Designing a nanobody against ribosomal RNA large subunit methyltransferase E

The binder covers an exposed helix and the neighbouring loops of ribosomal RNA large subunit methyltransferase E from an Alphaproteobacteria bacterium. This surface mixes hydrophobic and charged side chains.

Target sequence: MRNEKTRVKTAKGRKLSSTLWLKRQLNDPYVQRAKAEGFRSRAAYKLLEIDEKFKLLKAGAAVVDLGAAPGGWTQVAAQKQCRVVALDVLAMPPVPGASLVQMDFADDAAPQAIKAALGGKADVVLSDMAPNTIGHAATDHLRIMALVELAFAFACDVLEEGGSFAAKTWQGGAEAGVLAEIKRRFRSVRHVKPKASRADSAEMYIVAQGFRAGEA

Starting nanobody: QVQLVETGGGSVQAGDSLTLSCAASERIDEIFMLGWYRQVPGKEREPVAALRRYFKSRNYADSVEGRFTISRDNAKNTMYLRMSSLKPEDTAVYYCAALEREGYRSFELYWGQGTQVTVSS

The predicted pose of the binder on its target:
């Protein structure tokens, strides 16, 4: 399928890097596809690809989308007929078939709020969250792995036996302690770089399956 | 903002033991991750050991596992690194580090001033 390119109309008077950024956004085939298919962001295609490989999003599955706003991953899970709870401090436009719990996922009340919204434990916990980068690779990696660890701690509180956890991380440096803890609690832990991720990005995803609920 | 102060560095012989201390300005049991890093001149700081708020396991670099022990004393608000069977390759500046949550999606890494450990053969 041929993608239609969008010409930048207001380039006059702008700095070159600003114009190049706009051209990338307007000509990104996943951004164009998201608009055509009604997704709120190109991030939706990352989850579609992860689900194709790992089969996380089965109809009827209880799914939590952490840091969900603006809701691209929530839309994917809802379209897969999952029972979806989106969790964020930010509001977002409603997604048919999903509910929003507006709360910090690290709040002590969050696991119970999620279980109440789902009517039980979760089958899948998802996180596409990332911190802002500061340009120092080792520090940036430590910061995203801390966010992964915090999301993983939440997942341990709400996941059903056999459940799954998927989270954004960065290529280039494993925080061995966090990864070891995830490997202890799940039967399988894999890394994937979706095709929908930009090629010049260090973005990757951890996909952990087979949660061991009895291991506190 | 977390403030960290290391003490206990010095010069020792190979095979000796040494204990480093790190006093924290905030409650040590509420810090997201506490750790020790070390830096050899001309290289980046590398992790040595870590304590985590949410998990009981302690994490060690492969090069120090079985020889170093990280611990904390909540009443004294102090973290420790007990180093035994020291080797010349353990010679470095040792830094106490704290990783704290600063916002919904953000974490910040705080450092002490460092303390020199020198191990002679």
């Amino acid at each position: 399928m041929r993608n239609e390119k969008t010409r930048v109309k207001t380039a006059k008077g702008r700095k070159l890097s600003s114009t190049l950024w706009l051209k990338r956004q307007l000509n990104d085939p996943y951004v164009q596809r998201a608009k055509a298919e009604g997704f709120r962001s190109r991030a939706a295609y990352k989850l579609l690809e992860i689900d194709e490989k790992f089969k996380l999003l089965k109809a009827g599955a209880a799914v939590v989308d952490l840091g969900a706003a603006p809701g691209g991953w929530t839309q994917v899970a809802a379209q897969k007929q999952c029972r979806v709870v989106a969790l964020d401090v930010l509001a977002m436009p409603p997604v048919p078939g999903a509910s929003l719990v507006q709360m910090d996922f690290a709040d002590d009340a969050a696991p119970q709020a999620i279980k109440a919204a789902l009517g039980g434990k979760a089958d899948v916990v998802l996180s596409d969250m990332a911190p802002n980068t500061i340009g120092h690779a080792a520090t940036d990696h430590l910061r995203i792995m801390a966010l992964v660890e915090l999301a993983f701690a939440f997942a341990c509180d709400v996941l059903e036996e056999g459940g799954s956890f998927a989270a954004k991380t960065w290529q280039g440096g494993a925080e061995a302690g966090v990864l070891a803890e995830i490997k202890r609690r799940f039967r399988s832990v894999r890394h994937v770089k979706p095709k929908a991720s930009r090629a010049d990005s260090a973005e990757m995803y951890i996909v952990a399956q087979g949660f061991r609920a009895g291991e506190a | 903002q977390v403030q960290l102060v290391e003490t206990g560095g010095g010069s020792v012989q190979a095979g000796d033991s040494l204990t480093l201390s790190c006093a924290a300005s905030e409650r040590i049991d509420e810090i997201f991750m506490l750790g020790w890093y070390r830096q050899v001149p001309g290289k980046e700081r590398e992790p040595v050991a870590a304590l985590r708020r949410y998990f009981k396991s302690r994490n060690y670099a492969d090069s120090v596992e079985g020889r170093f022990t990280i611990s904390r004393d909540n009443a004294k608000n102090t973290m420790y690194l007990r180093m035994s069977s020291l080797k010349p390759e353990d010679t470095a500046v040792y830094y106490c580090a704290a990783l704290e949550r600063e916002g919904y999606r953000s974490f910040e890494l705080y450092w002490g001033q460092g303390t020199q450990v020198t191990v002679s053969s």

Every structure and effect on binding here is a computed estimate, not a measurement. Residues are numbered sequentially along each chain, without an antibody numbering scheme. Each round makes replacements in the baseline, the best design so far.

1. What happens with Y54V + R105I, in CDR2 and CDR3? Predicted affinity increases, and this becomes the baseline. Binder residue 54 shifts from the target's Leu150 and Ala153 to Glu149. Residue 105 gives up a salt bridge to target Asp88 and a hydrogen bond to the Gly67 backbone, but keeps Met129 and adds Leu147. Isoleucine plausibly suits these hydrophobic neighbours, though neither replacement can be credited alone.

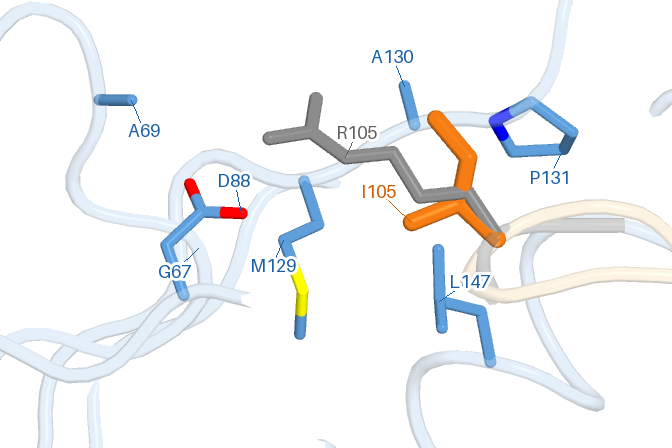
R105I near target Asp88, Met129 and Leu147, with the old side chain gray, the new one orange and target residues blue. Dashes in these pictures mark polar contacts in a single prediction; the text follows the consensus of the predictions, so the two can differ.

2. How does F55I, in CDR2, fare? The design is predicted to bind better, and Ile55 is kept. Like phenylalanine, it lies against the target's Glu149, Phe152 and Glu181, but it also reaches Val178 and makes a backbone hydrogen bond to Glu149. The smaller side chain may let the loop settle closer.

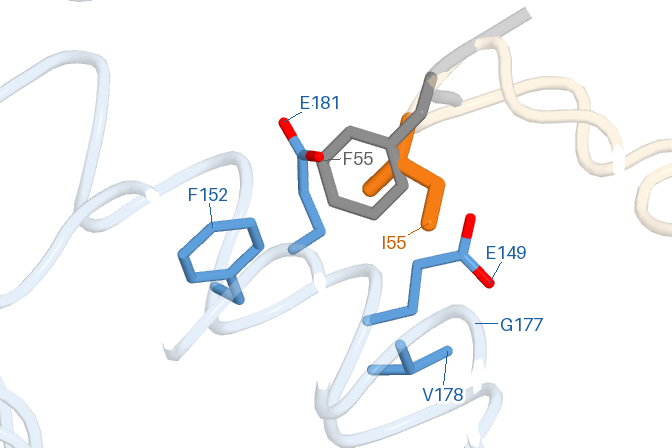
F55I beside target Glu149, Phe152, Val178 and Glu181.

3. What follows from R52F + S57V, both in CDR2? A large predicted loss leaves the baseline unchanged. Binder Arg52 forms salt bridges with target Glu149 and Glu175; phenylalanine touches these acids but cannot balance their charge, which is the likely cost. Val57 meets target Gly177, where serine had no steady partner.

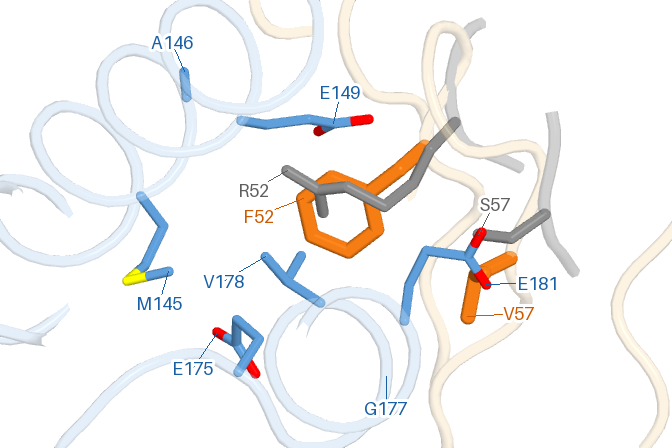
R52F + S57V near target Glu149, Glu175 and Gly177.

4. And if R52F accompanies a CDR1 replacement, as F32Q + R52F? Predicted affinity decreases, and the pair is dropped. Binder Gln32 hydrogen-bonds to target Glu149, which Phe32 only rested against. Phe52 finds hydrophobic partners in target Leu142, Met145 and Ala146, but these apparently do not make up for arginine's salt bridges.

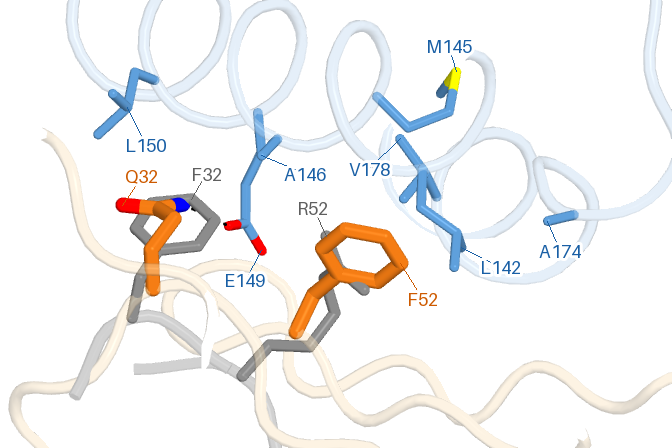
F32Q + R52F among target Leu142, Met145, Ala146 and Glu149.

5. What about M33V + R52F, again spanning CDR1 and CDR2? This design is predicted to bind far worse and is discarded. Binder Val33 touches target Leu142, whereas methionine had no steady contact. Phe52 lies against target Met145 and Val178, once more without the salt bridges, a loss shared by all the Phe52 designs.

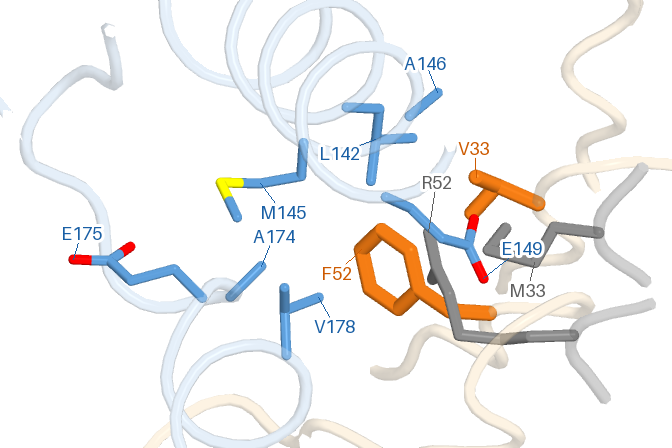
M33V + R52F near target Leu142, Met145, Glu149 and Val178.

6. How does the design respond to F32W + F107V, in CDR1 and CDR3? Predicted affinity decreases sharply, so the baseline stands. Binder Trp32 trades target Glu149 for Leu147. Val107 retains the backbone hydrogen bond to target Arg143 but falls short of Leu150, which phenylalanine reached. Extra bulk at 32, reduced coverage at 107, or both could be responsible.

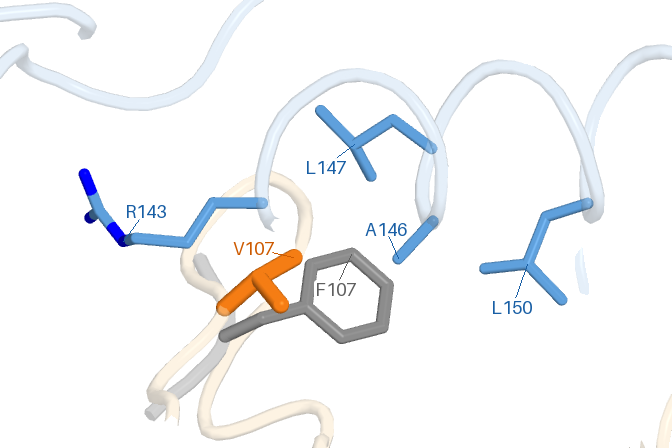
F107V beside target Arg143, Ala146, Leu147 and Leu150.

7. What does M33V do alone? Predicted affinity is essentially unchanged, and Met33 stays. Methionine has no steady contact, and valine only grazes target Glu149. This suggests that the loss in round 5 comes mainly from R52F.

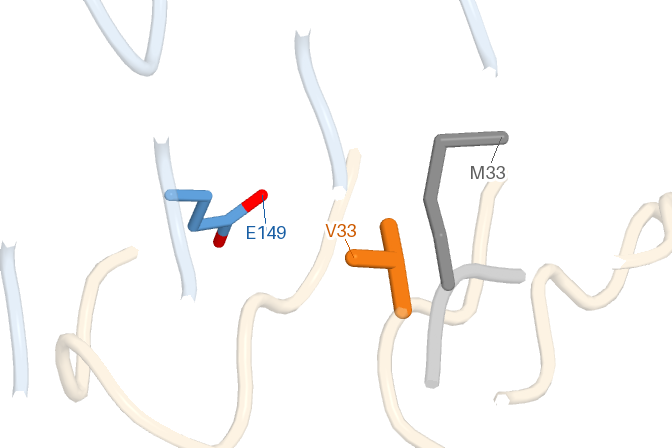
M33V near target Glu149.

8. What comes of F32Q + L34I, both in CDR1? There is a predicted gain, and both replacements enter the baseline. Binder Gln32 preserves phenylalanine's contact with target Leu150 and adds hydrogen bonds to Glu149 and the Ala146 backbone. An amide seems well matched to this partly polar spot. Residue 34 has no steady target contact before or after, but an indirect contribution remains possible.

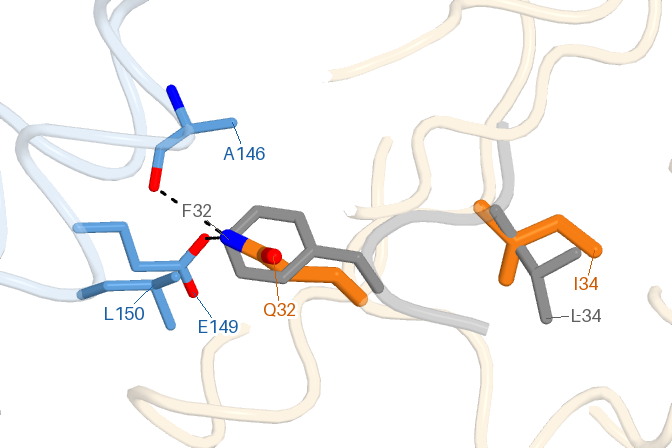
F32Q + L34I, with target Ala146, Glu149 and Leu150.

9. How does I105F + E108W, in CDR3, compare? The predicted loss is large, and neither is kept. Binder Phe105 stays on target Met129 and gains a backbone hydrogen bond with Asn132, but loses Leu147. Trp108 finds no steady partner, whereas Glu108 formed a salt bridge with target Arg143. Either lost interaction could matter.

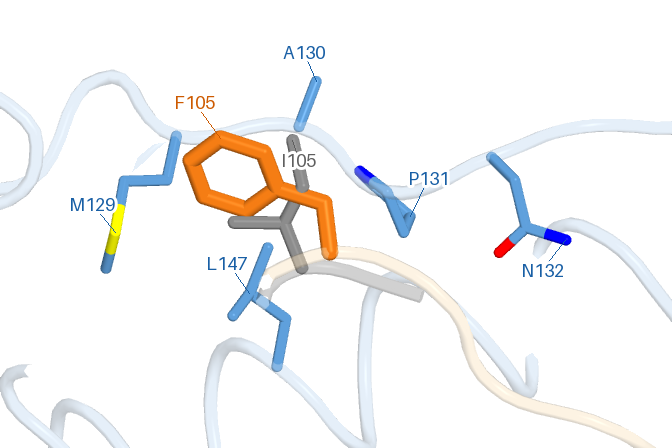
I105F near target Met129, Asn132 and Leu147.

10. What does V54G do in CDR2? Predicted affinity decreases steeply, so Val54 remains. Valine covers target Glu149 and Leu150, while glycine has no side chain to do so. The backbone hydrogen bond from binder Ile55 to target Glu149 also disappears, perhaps because glycine loosens the loop.

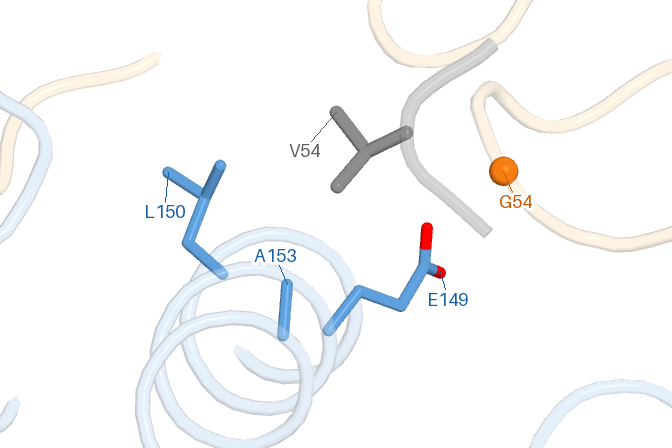
V54G beside target Glu149, Leu150 and Ala153.

11. And V54I at the same position? It is predicted to bind about as well, and the baseline holds. Isoleucine touches the same target residues as valine, Glu149 and Leu150. Its extra carbon appears to be tolerated without adding anything.

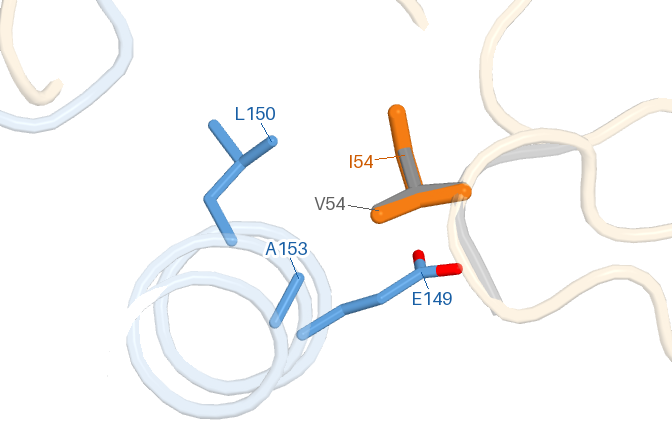
V54I beside target Glu149, Leu150 and Ala153.

12. What results from R52V + F107I, in CDR2 and CDR3? The design is predicted to bind much worse and is set aside. It cannot be placed reliably on the target, so its contacts are unknown. The replacements remove the charge that paired with target Glu149 and Glu175 and the ring that spanned Arg143 to Leu150; their effects cannot be separated.

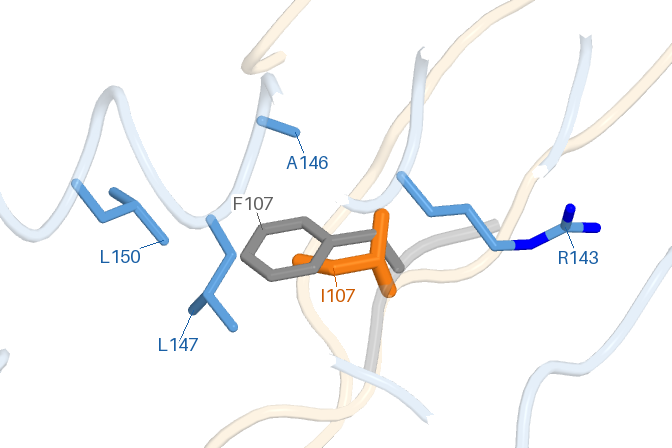
F107I, with target Arg143, Ala146, Leu147 and Leu150.

13. How does V54P + L99R, across the same loops, turn out? A large predicted loss rules it out. The modelled arrangement is again too uncertain to interpret. Proline might distort CDR2 beside target Glu149 and Leu150, and arginine puts a charge where binder Leu99 touched target Ala146, but these explanations are conjecture.

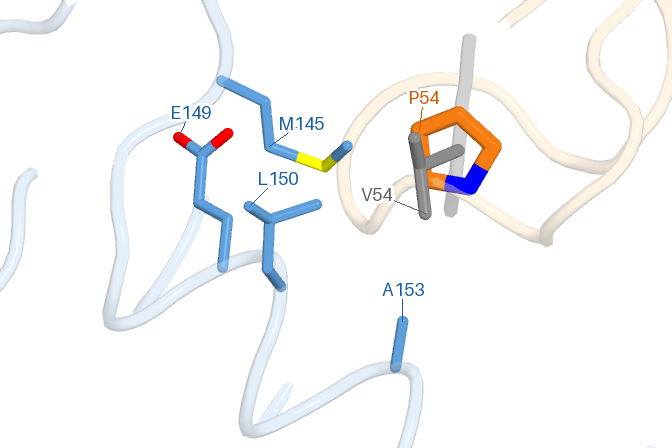
V54P, with target Glu149, Leu150 and Ala153.

14. What does the CDR3 charge reversal R101D bring? Predicted affinity decreases greatly, and Arg101 is retained. Arginine forms a salt bridge with target Asp104 and lies along Leu150. Aspartate loses these contacts and pairs with target Arg2 instead. Its short, negative side chain probably suits the acidic Asp104 site poorly.

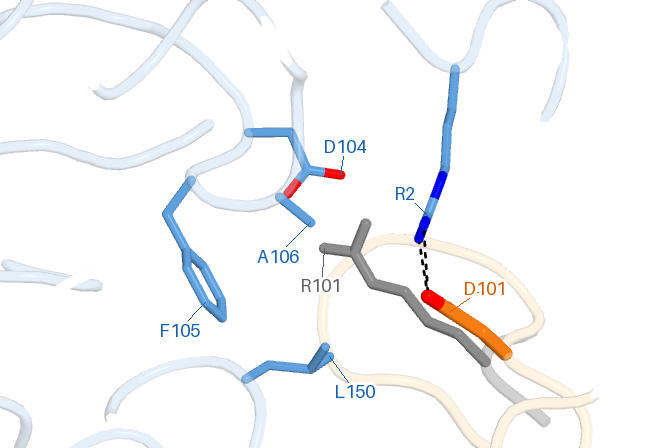
R101D near target Arg2, Asp104 and Leu150.

15. What happens with V54F + R101Y, in CDR2 and CDR3? The pair is predicted to bind worse and is not adopted. Binder Phe54 adds target Ala153 and a backbone hydrogen bond to Glu149, while Ile55 loses its own. Tyr101 keeps target Leu150 and adds Ala106, but offers Asp104 a hydrogen bond in place of a salt bridge. Lost charge pairing or the bulkier ring at 54 may outweigh the added contacts.

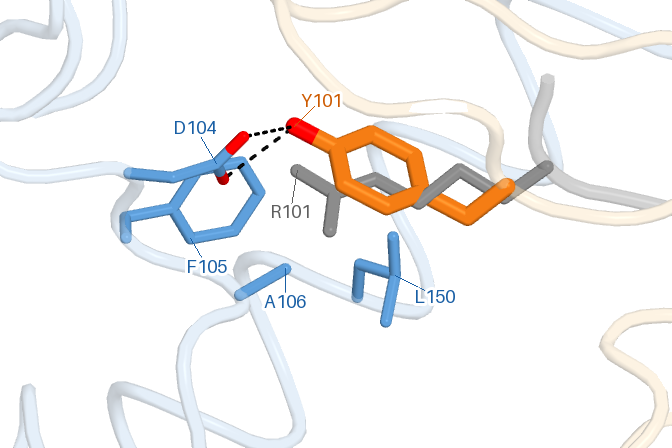
R101Y near target Asp104, Ala106 and Leu150.

The best design overall is the baseline from round 8, carrying F32Q + L34I + Y54V + F55I + R105I. It is predicted to bind far better than the starting nanobody, with a confidently modelled interface.

Final nanobody: QVQLVETGGGSVQAGDSLTLSCAASERIDEIQMIGWYRQVPGKEREPVAALRRVIKSRNYADSVEGRFTISRDNAKNTMYLRMSSLKPEDTAVYYCAALEREGYISFELYWGQGTQVTVSS

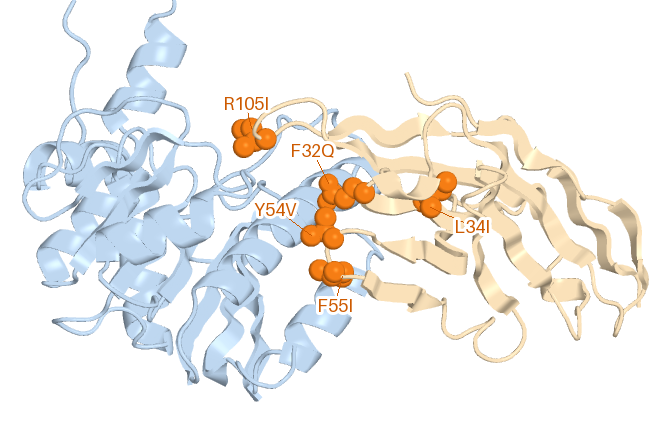
The final complex, with the target pale blue, the binder pale orange and side chains that differ from the start as orange spheres.

On this target, the predictions favor covering the helix from Leu142 to Phe152 with hydrophobic side chains while pairing the surrounding charges. The clearest preferences are binder Arg52 against target Glu149 and Glu175, Arg101 against target Asp104, valine or isoleucine at 54 over target Leu150, and Ile55 against target Phe152 and Val178.

Support is less direct, coming from paired replacements, for binder Gln32 hydrogen-bonding to the helix, Ile105 between target Met129 and Leu147, aromatic Phe107 along the helix and acidic Glu108 opposite target Arg143. Binder Tyr104 also covers target Val89, Phe105 and Met129, but is never varied.

The predictions argue against hydrophobic substitutes for Arg52, an acid at 101 and glycine at 54. Added hydrophobic contact does not appear to repay the loss of a well-placed salt bridge at 52 or 101.